The target was a lectin from Pseudoalteromonas, or possibly a single domain of it, and the site was a patch of β-strands and their adjoining loops.

Target sequence: MADFATYGWIKNSTNSTIVITGTHAVHGTWSQQPTPTKIKPGETSQFTQKDPTGAAYGSEGTISMLVVDESATTIGLKFQCGYAQDNYAKSSVDGSGIKVRIKAGSGDDGQSEMLAASWDEGVPGKGHPLYVTWEVLEA

Starting sequence of the 82-residue minibinder: QLLSKEEIEARVRRIMKKVFKVAEENNMEFVDFADDDDDDDGDDDDDDDDDDEREARKKKYYPKLRALLYELLEEENERRRQ

Modelled complex:
Amino acid sequence: MADFATYGWIKNSTNSTIVITGTHAVHGTWSQQPTPTKIKPGETSQFTQKDPTGAAYGSEGTISMLVVDESATTIGLKFQCGYAQDNYAKSSVDGSGIKVRIKAGSGDDGQSEMLAASWDEGVPGKGHPLYVTWEVLEA
Amino acid sequence: QLLSKEEIEARVRRIMKKVFKVAEENNMEFVDFADDDDDDDGDDDDDDDDDDEREARKKKYYPKLRALLYELLEEENERRRQ
């Protein structure tokens, strides 16, 4: 089991292509950059950010994306699986016609918890690793 | 409603400006597109201070993102024609 990793999924439920335009590892390292970087309608991109052994900080990162639609909407994703700090996962949308919803889980059963969760039910503040799906939709 | 060539170019320019602004504001690294394995691993330290290294990275990735955007917008026009 990964120690303080974040496992993420980005599901494109729009009719437009989404392009991953930037990433930033605030803490930790990317064992898997978001792949694919061109997310066609209906596809899901996956990433893993891990806390290297002995670092004791957890994983924290950001991702920026572009929805290639009429409005050229940009989306920011932010996440953390904290060693000493609370977990979080959030999104921001700079544009119109797009919304993002989140489901998450953490710990030994975290992936099952995420899969069973309702959208926007909340992100577990404790537990590791963190499992998150963001779904990008037309508003 | 097909996008004219001028409309596509205007959108590409606006998108490029927006993407690079977001990347600078958030101190982000530009994504390496999977279809492109053109590495630049030179380590030349004769640059002056400040943001010359950042500008070099922008110049490397600018044409790749620009080309992708034209491709995607032209694909949208193709769908609208059909």
């Amino acid at each position: 089991m990964a120690d303080f990793a974040t496992y993420g999924w980005i599901k494109n439920s729009t009719n437009s292509t989404i392009v991953i335009t930037g990433t930033h590892a605030v803490h930790g390292t990317w064992s898997q950059q978001p792949t694919p970087t061109k997310i066609k309608p209906g596809e899901t991109s996956q990433f893993t950010q891990k806390d290297p052994t002995g670092a004791a900080y957890g994983s924290e990162g950001t991702i920026s994306m572009l929805v290639v639609d009429e409005s050229a909407t940009t989306i920011g994703l932010k996440f953390q699986c904290g060693y000493a700090q609370d977990n979080y996962a959030k999104s921001s949308v700079d544009g119109s016609g797009i919304k993002v919803r989140i489901k998450a889980g953490s710990g030994d059963d975290g992936q099952s918890e995420m899969l069973a969760a309702s959208w926007d039910e909340g992100v577990p503040g404790k537990g590791h690793p963190l499992y998150v799906t963001w779904e990008v939709l037309e508003a | 409603q097909l996008l004219s060539k001028e409309e596509i170019e205007a959108r590409v320019r606006r998108i490029m400006k927006k993407v690079f602004k977001v990347a600078e504001e958030n101190n982000m690294e530009f994504v390496d597109f999977a279809d492109d394995d053109d590495d630049d691993d030179g380590d030349d330290d004769d640059d002056d201070d400040d943001d010359d290294e950042r500008e070099a990275r922008k110049k490397k990735y600018y044409p790749k993102l620009r080309a992708l955007l034209y491709e995607l917008l032209e694909e949208e026009n193709e769908r609208r024609r059909q």

The binder set two helices against this site, and the loop between them paired with target T21 and T23 through backbone hydrogen bonds. All structures and outcomes here were computed, and none was tested experimentally. Each variant was compared with the parent sequence, the best design up to that point, and every substitution refers to the binder.

The first variant was E29->Y + L72->W. E29, in the loop, shared a backbone hydrogen bond with target T23, while L72, in helix 2, lay against target T17 and V68. Computed binding went up, and both substitutions were carried forward. Y29 kept the backbone bond, and W72 covered target V68, D69 and E70. The broad indole ring probably suited that loop, although this variant could not apportion the credit.

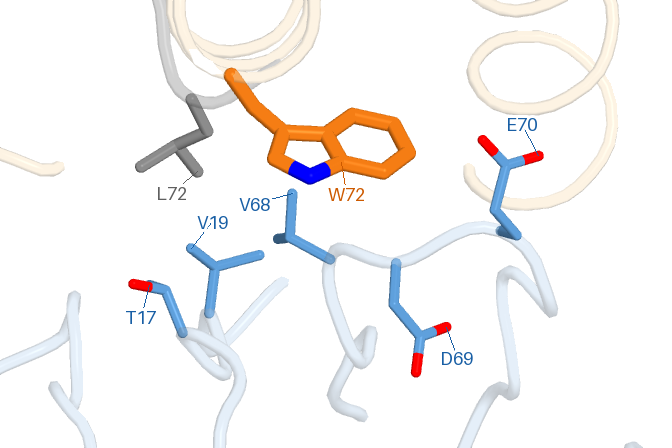
L72->W near target T17, V68, D69 and E70, with the old side chain gray, the new one orange and target residues blue. Throughout, dashed lines are the polar contacts of just the one model drawn; the text counts only contacts that most of the models share.

W72->L took the ring off target V68, D69 and E70 while retaining Y29. The modelled interaction got much weaker. Leucine reached target T17, K38 and V68, but the pose shifted and binder K18 lost its hydrogen bond to target D94. Tryptophan therefore mattered in its own right, perhaps by holding the binder in register.

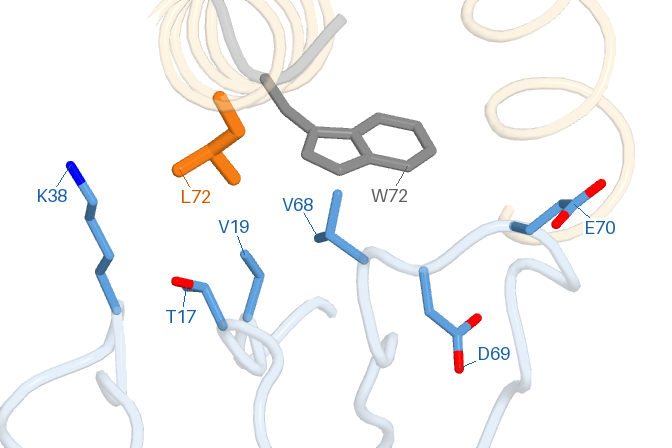
W72->L among target T17, K38, V68, D69 and E70.

R11->G + R14->E changed helix 1, where R11 formed a salt bridge with target E70 and R14 brushed target E70 and A72. The pair was predicted to be harmful. Neither new residue kept a lasting contact. Removing positive charge beside E70 was a likely cause, though glycine may also have loosened the helix.

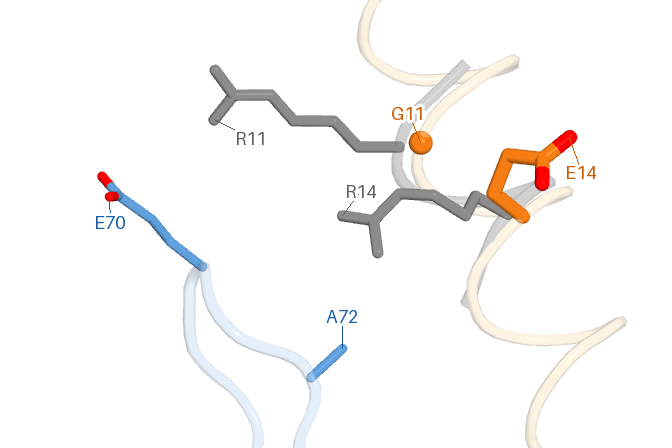
R11->G + R14->E beside target E70 and A72.

R11->Y + K18->S replaced the same salt-bridging arginine along with K18, which hydrogen-bonded to the backbone of target A72 and D94 and rested against T74. Computed binding fell sharply, and the binder could no longer be placed reliably. Helix 1 may have lost its polar anchors, but the two effects could not be separated.

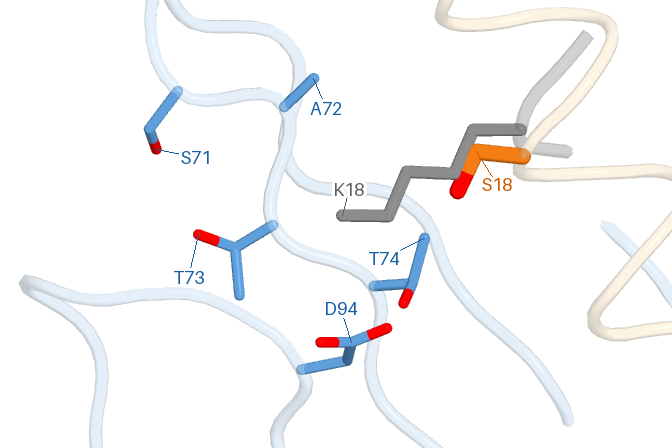
K18->S near target A72, T74 and D94.

M28->Q altered a loop residue nestled against target G22, T23, T62, I63 and S64. It was expected to enhance affinity and joined the parent sequence. Glutamine stayed against G22 and T23 and hydrogen-bonded to T62 and S64, while binder N27 gained a backbone bond to target H24. An amide of similar length apparently suited this hydroxyl-rich surface better than methionine.

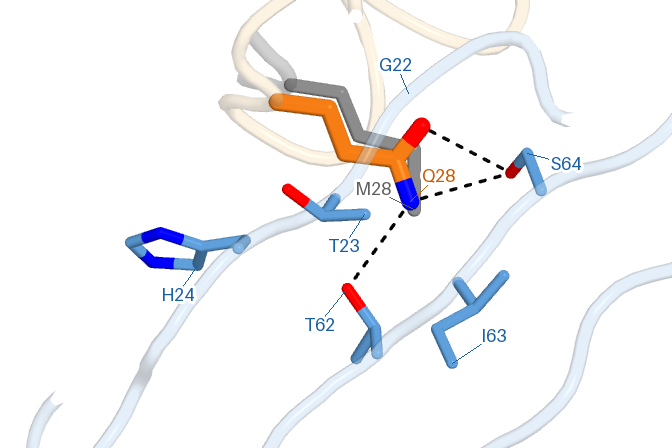
M28->Q among target G22, T23, T62, I63 and S64.

W72->E put an acid in place of the ring covering target V68, D69 and E70. The modelled interaction weakened greatly. Glutamate hydrogen-bonded to target T17 and formed salt bridges with K38 and K40, but binder K18 lost its bond to target D94, and binder V31 its backbone pairing with target T21. Exposed charge pairs seemed a poor exchange for the ring's fit.

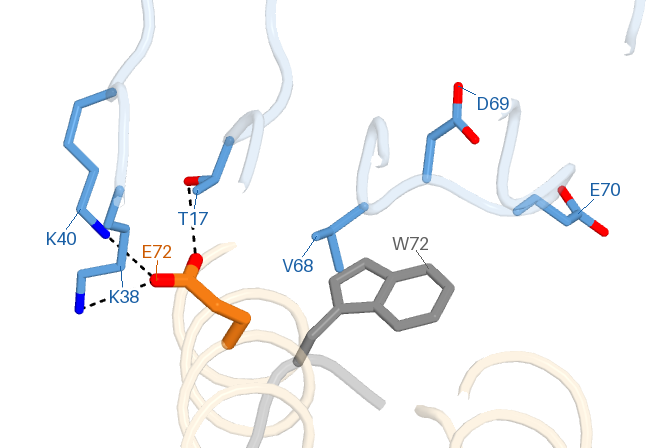
W72->E with target T17, K38, K40, V68, D69 and E70.

D45->E lengthened an acidic loop residue that had no persistent contact with the target. It was predicted to be harmless but brought no gain, and was not kept. Glutamate likewise stayed out of the interface.

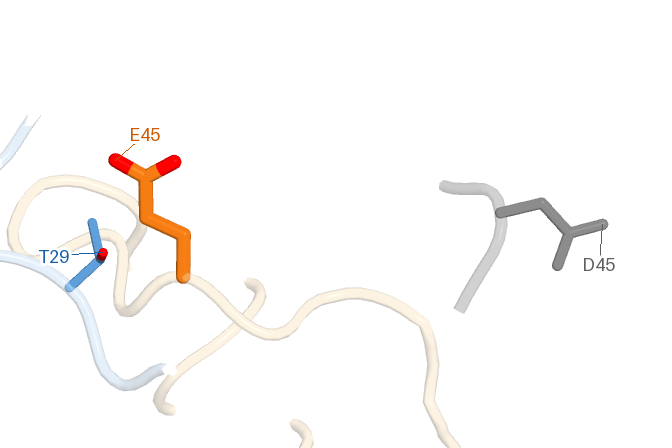
D45->E near target T29, with the old binder superimposed on the new pose.

V22->A trimmed a helix 1 residue that only grazed target S64 and T74. Computed binding went down. Alanine lost that light contact, and binder V31 moved its packing from target T21 to T23. The valine may have helped to support the neighbouring loop.

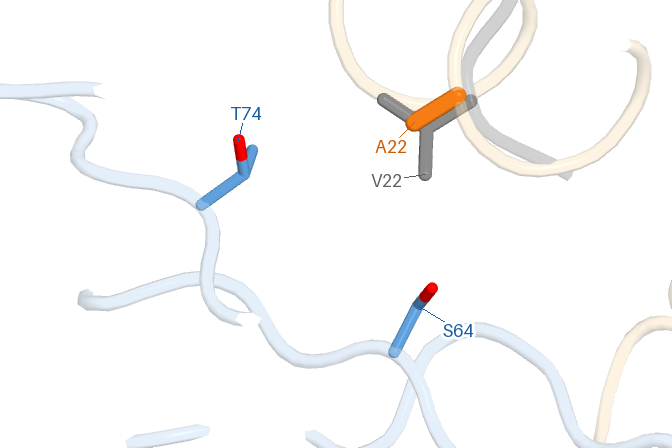
V22->A beside target S64 and T74.

D35->Q + L68->D changed a loop aspartate that touched target P36 and hydrogen-bonded to T37, and a helix 2 leucine lying against target K38 and V68. A large reduction in affinity was expected. Q35 let go of the target, D68 formed a salt bridge with target K38, and binder Y61 lost its contacts with target I20 and T21. Either the missing hydrogen bonds or a charge placed on a nonpolar patch could have been responsible.

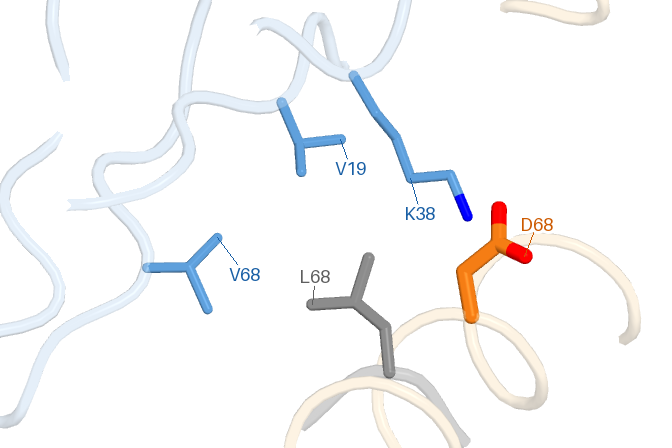
L68->D near target V19, K38 and V68.

N27->A shortened the loop residue whose backbone hydrogen-bonded to target H24. The modelled interaction got weaker. Alanine only skimmed H24, and binder V31 again traded packing against target T21 for T23. Since alanine has the same backbone groups, the asparagine side chain probably acted indirectly, by shaping the loop.

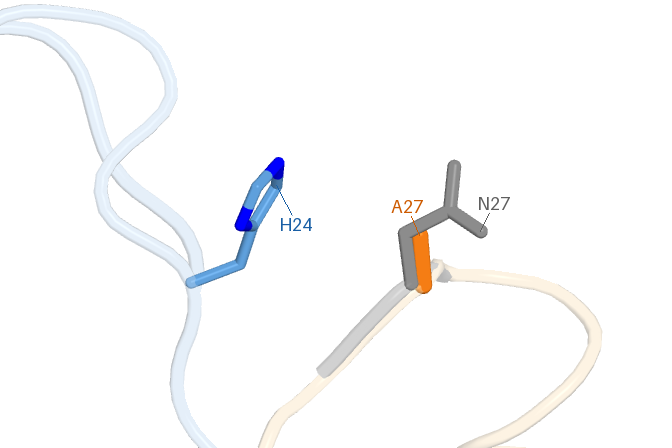
N27->A next to target H24.

Y61->F removed the hydroxyl from a helix 2 residue that hydrogen-bonded to the backbone of target I20 and leaned against T21. This was predicted to be helpful, and F61 entered the parent sequence. The ring stayed against T21 and no new contact appeared. Possibly the hydrogen bond had not repaid the cost of taking the hydroxyl out of water.

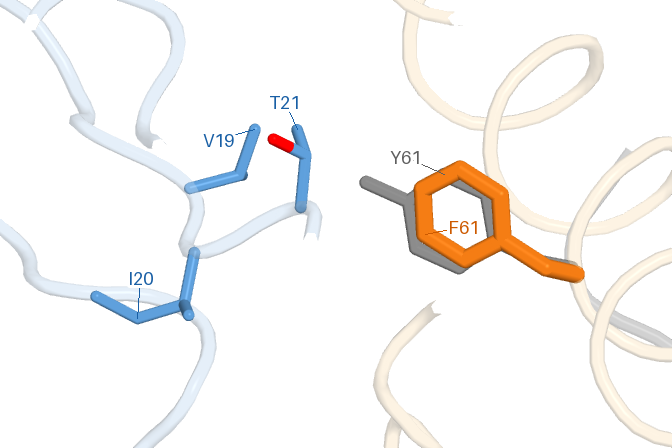
Y61->F beside target V19, I20 and T21.

R80->K exchanged one basic residue for another at the end of helix 2, where arginine formed a salt bridge with target E70. Computed binding held level, and the parent sequence stood. Lysine did not maintain the bridge, while binder D35 gained one with target K38. The R80 bridge thus appeared dispensable, or easily offset.

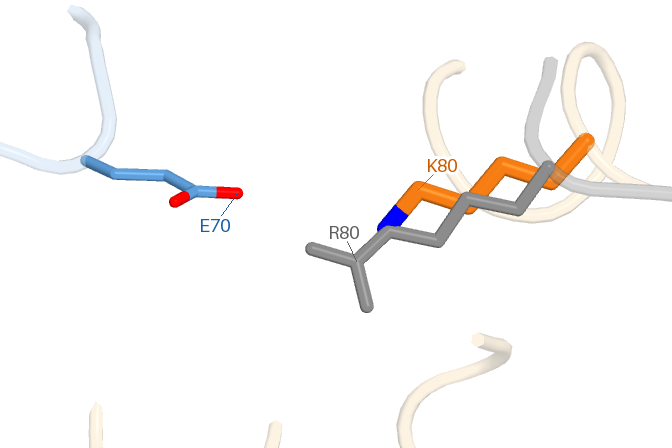
R80->K near target E70.

F30->T replaced a loop aromatic in only glancing contact with target T21 and G22. It was expected to reduce affinity. Threonine touched them just as lightly, but neighbouring binder V31 lost its backbone bond to T21 and its packing against both residues. Phenylalanine probably held the loop in the shape needed for strand pairing.

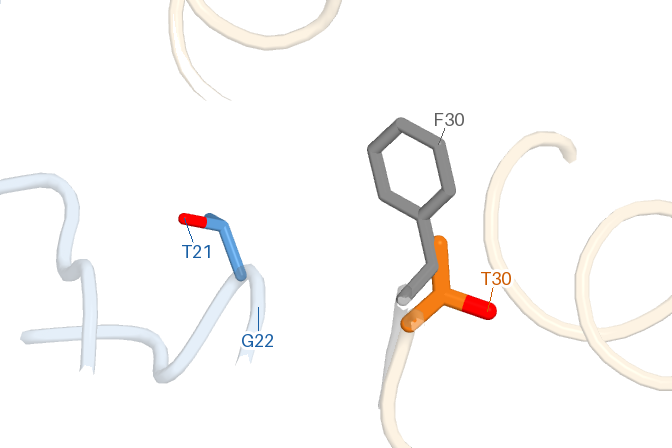
F30->T beside target T21 and G22.

D45->E was tried again, now in the parent sequence containing F61, where the aspartate still had no regular partner on the target. Computed binding was essentially unchanged, and D45 was retained. The longer acid again found nothing to engage.

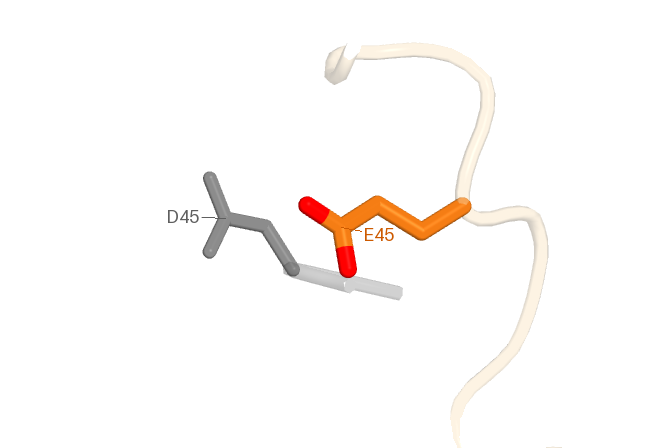
D45->E, with the old binder superimposed on the new pose and no target residue close enough to draw.

W72->E + R80->K replaced both the ring over target V68, D69 and E70 and the arginine paired with E70. The combination was predicted to be very harmful. E72 bonded to target T17 and K40, K80 made no lasting contact, and binder L68 came away from target V68. Given the earlier single substitutions, the loss of tryptophan was the likely cause.

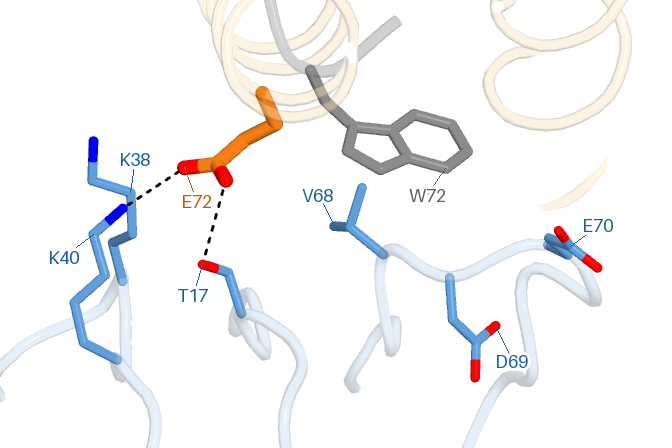
W72->E with target T17, K38, K40, V68, D69 and E70.

L73->F enlarged a helix 2 residue that had no sustained contact with the target. The modelled interaction stayed about as strong, so leucine was kept. Phenylalanine did not engage the target either, and a new hydrogen bond from binder W72 to the backbone of target V68 brought no evident benefit.

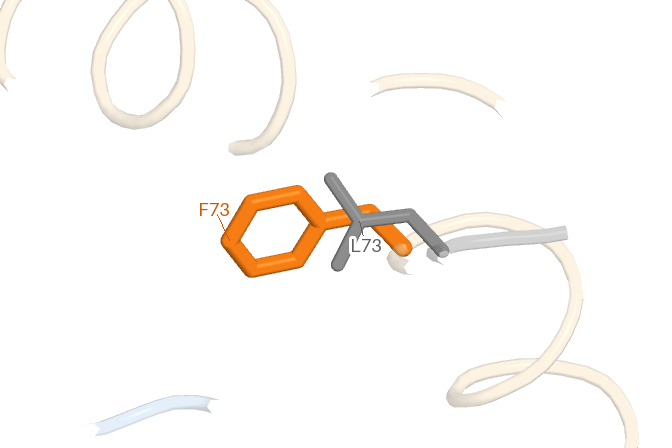
L73->F, with no target residue close enough to draw.

L69->Q made a helix 2 residue polar where it lightly touched target L66 and V68. Computed binding dropped. Glutamine brushed only L66, and binder L68 lost its hold on target V68, although binder W72 again bonded to that residue's backbone. Leucine probably helped to complete a hydrophobic cluster here.

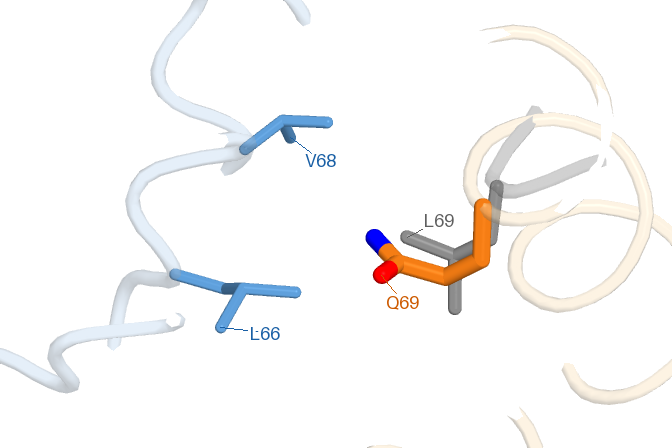
L69->Q near target L66 and V68.

R54->P changed a helix 2 residue with no consistent target contact. Affinity was expected to fall. Proline made no such contact either, so the interface offered no explanation, but proline lacks a backbone NH and may have distorted the helix.

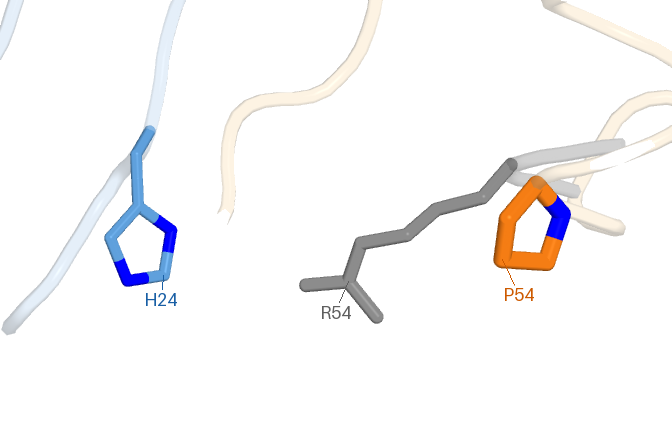
R54->P with target H24.

The best design overall carried M28->Q + E29->Y + Y61->F + L72->W. Its computed binding was far stronger than that of the starting design, and its interface was predicted with confidence.

Final sequence: QLLSKEEIEARVRRIMKKVFKVAEENNQYFVDFADDDDDDDGDDDDDDDDDDEREARKKKFYPKLRALLYEWLEEENERRRQ

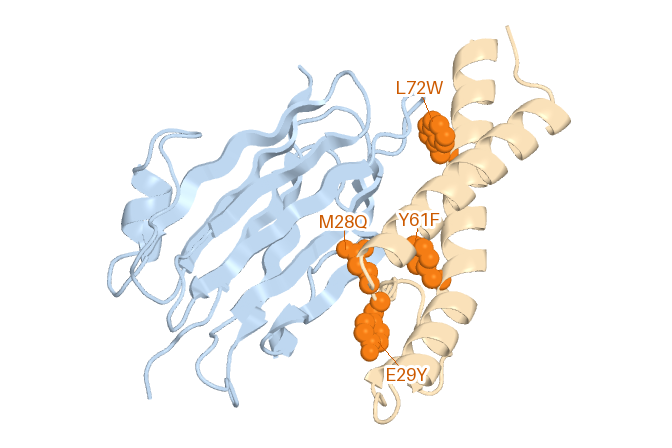
The final complex, with the target pale blue, the binder pale orange and the side chains that differ from the start as orange spheres.

For this target, the predictions favored a binder loop that paired with the strand from T21 to H24 through the backbone of binder residues 27, 29 and 31. N27, F30 and the nearby V22 seemed to support that loop, and the value of the Y29 side chain was never isolated. Binder position 28 preferred an amide able to hydrogen-bond with target T62 and S64.

On helix 2, the clearest preference was for tryptophan at 72, spread over target V68, D69 and E70. The better designs also had leucines at 68 and 69 by target V68, and phenylalanine at 61 against target T21. On helix 1, they kept I15 and V19 against target L66, R11 paired with target E70, and K18 bonded to the backbone of target A72 and D94, though none of these was tested alone. The substitutions tried at binder positions 45, 73 and 80 made little difference.

The predictions argued against stripping helix 1 of its basic residues, shrinking the side chains that supported the loop, and putting proline in helix 2. They also disfavored trading hydrophobic contacts for salt bridges with target K38 or K40, since every variant that did so had much weaker computed binding.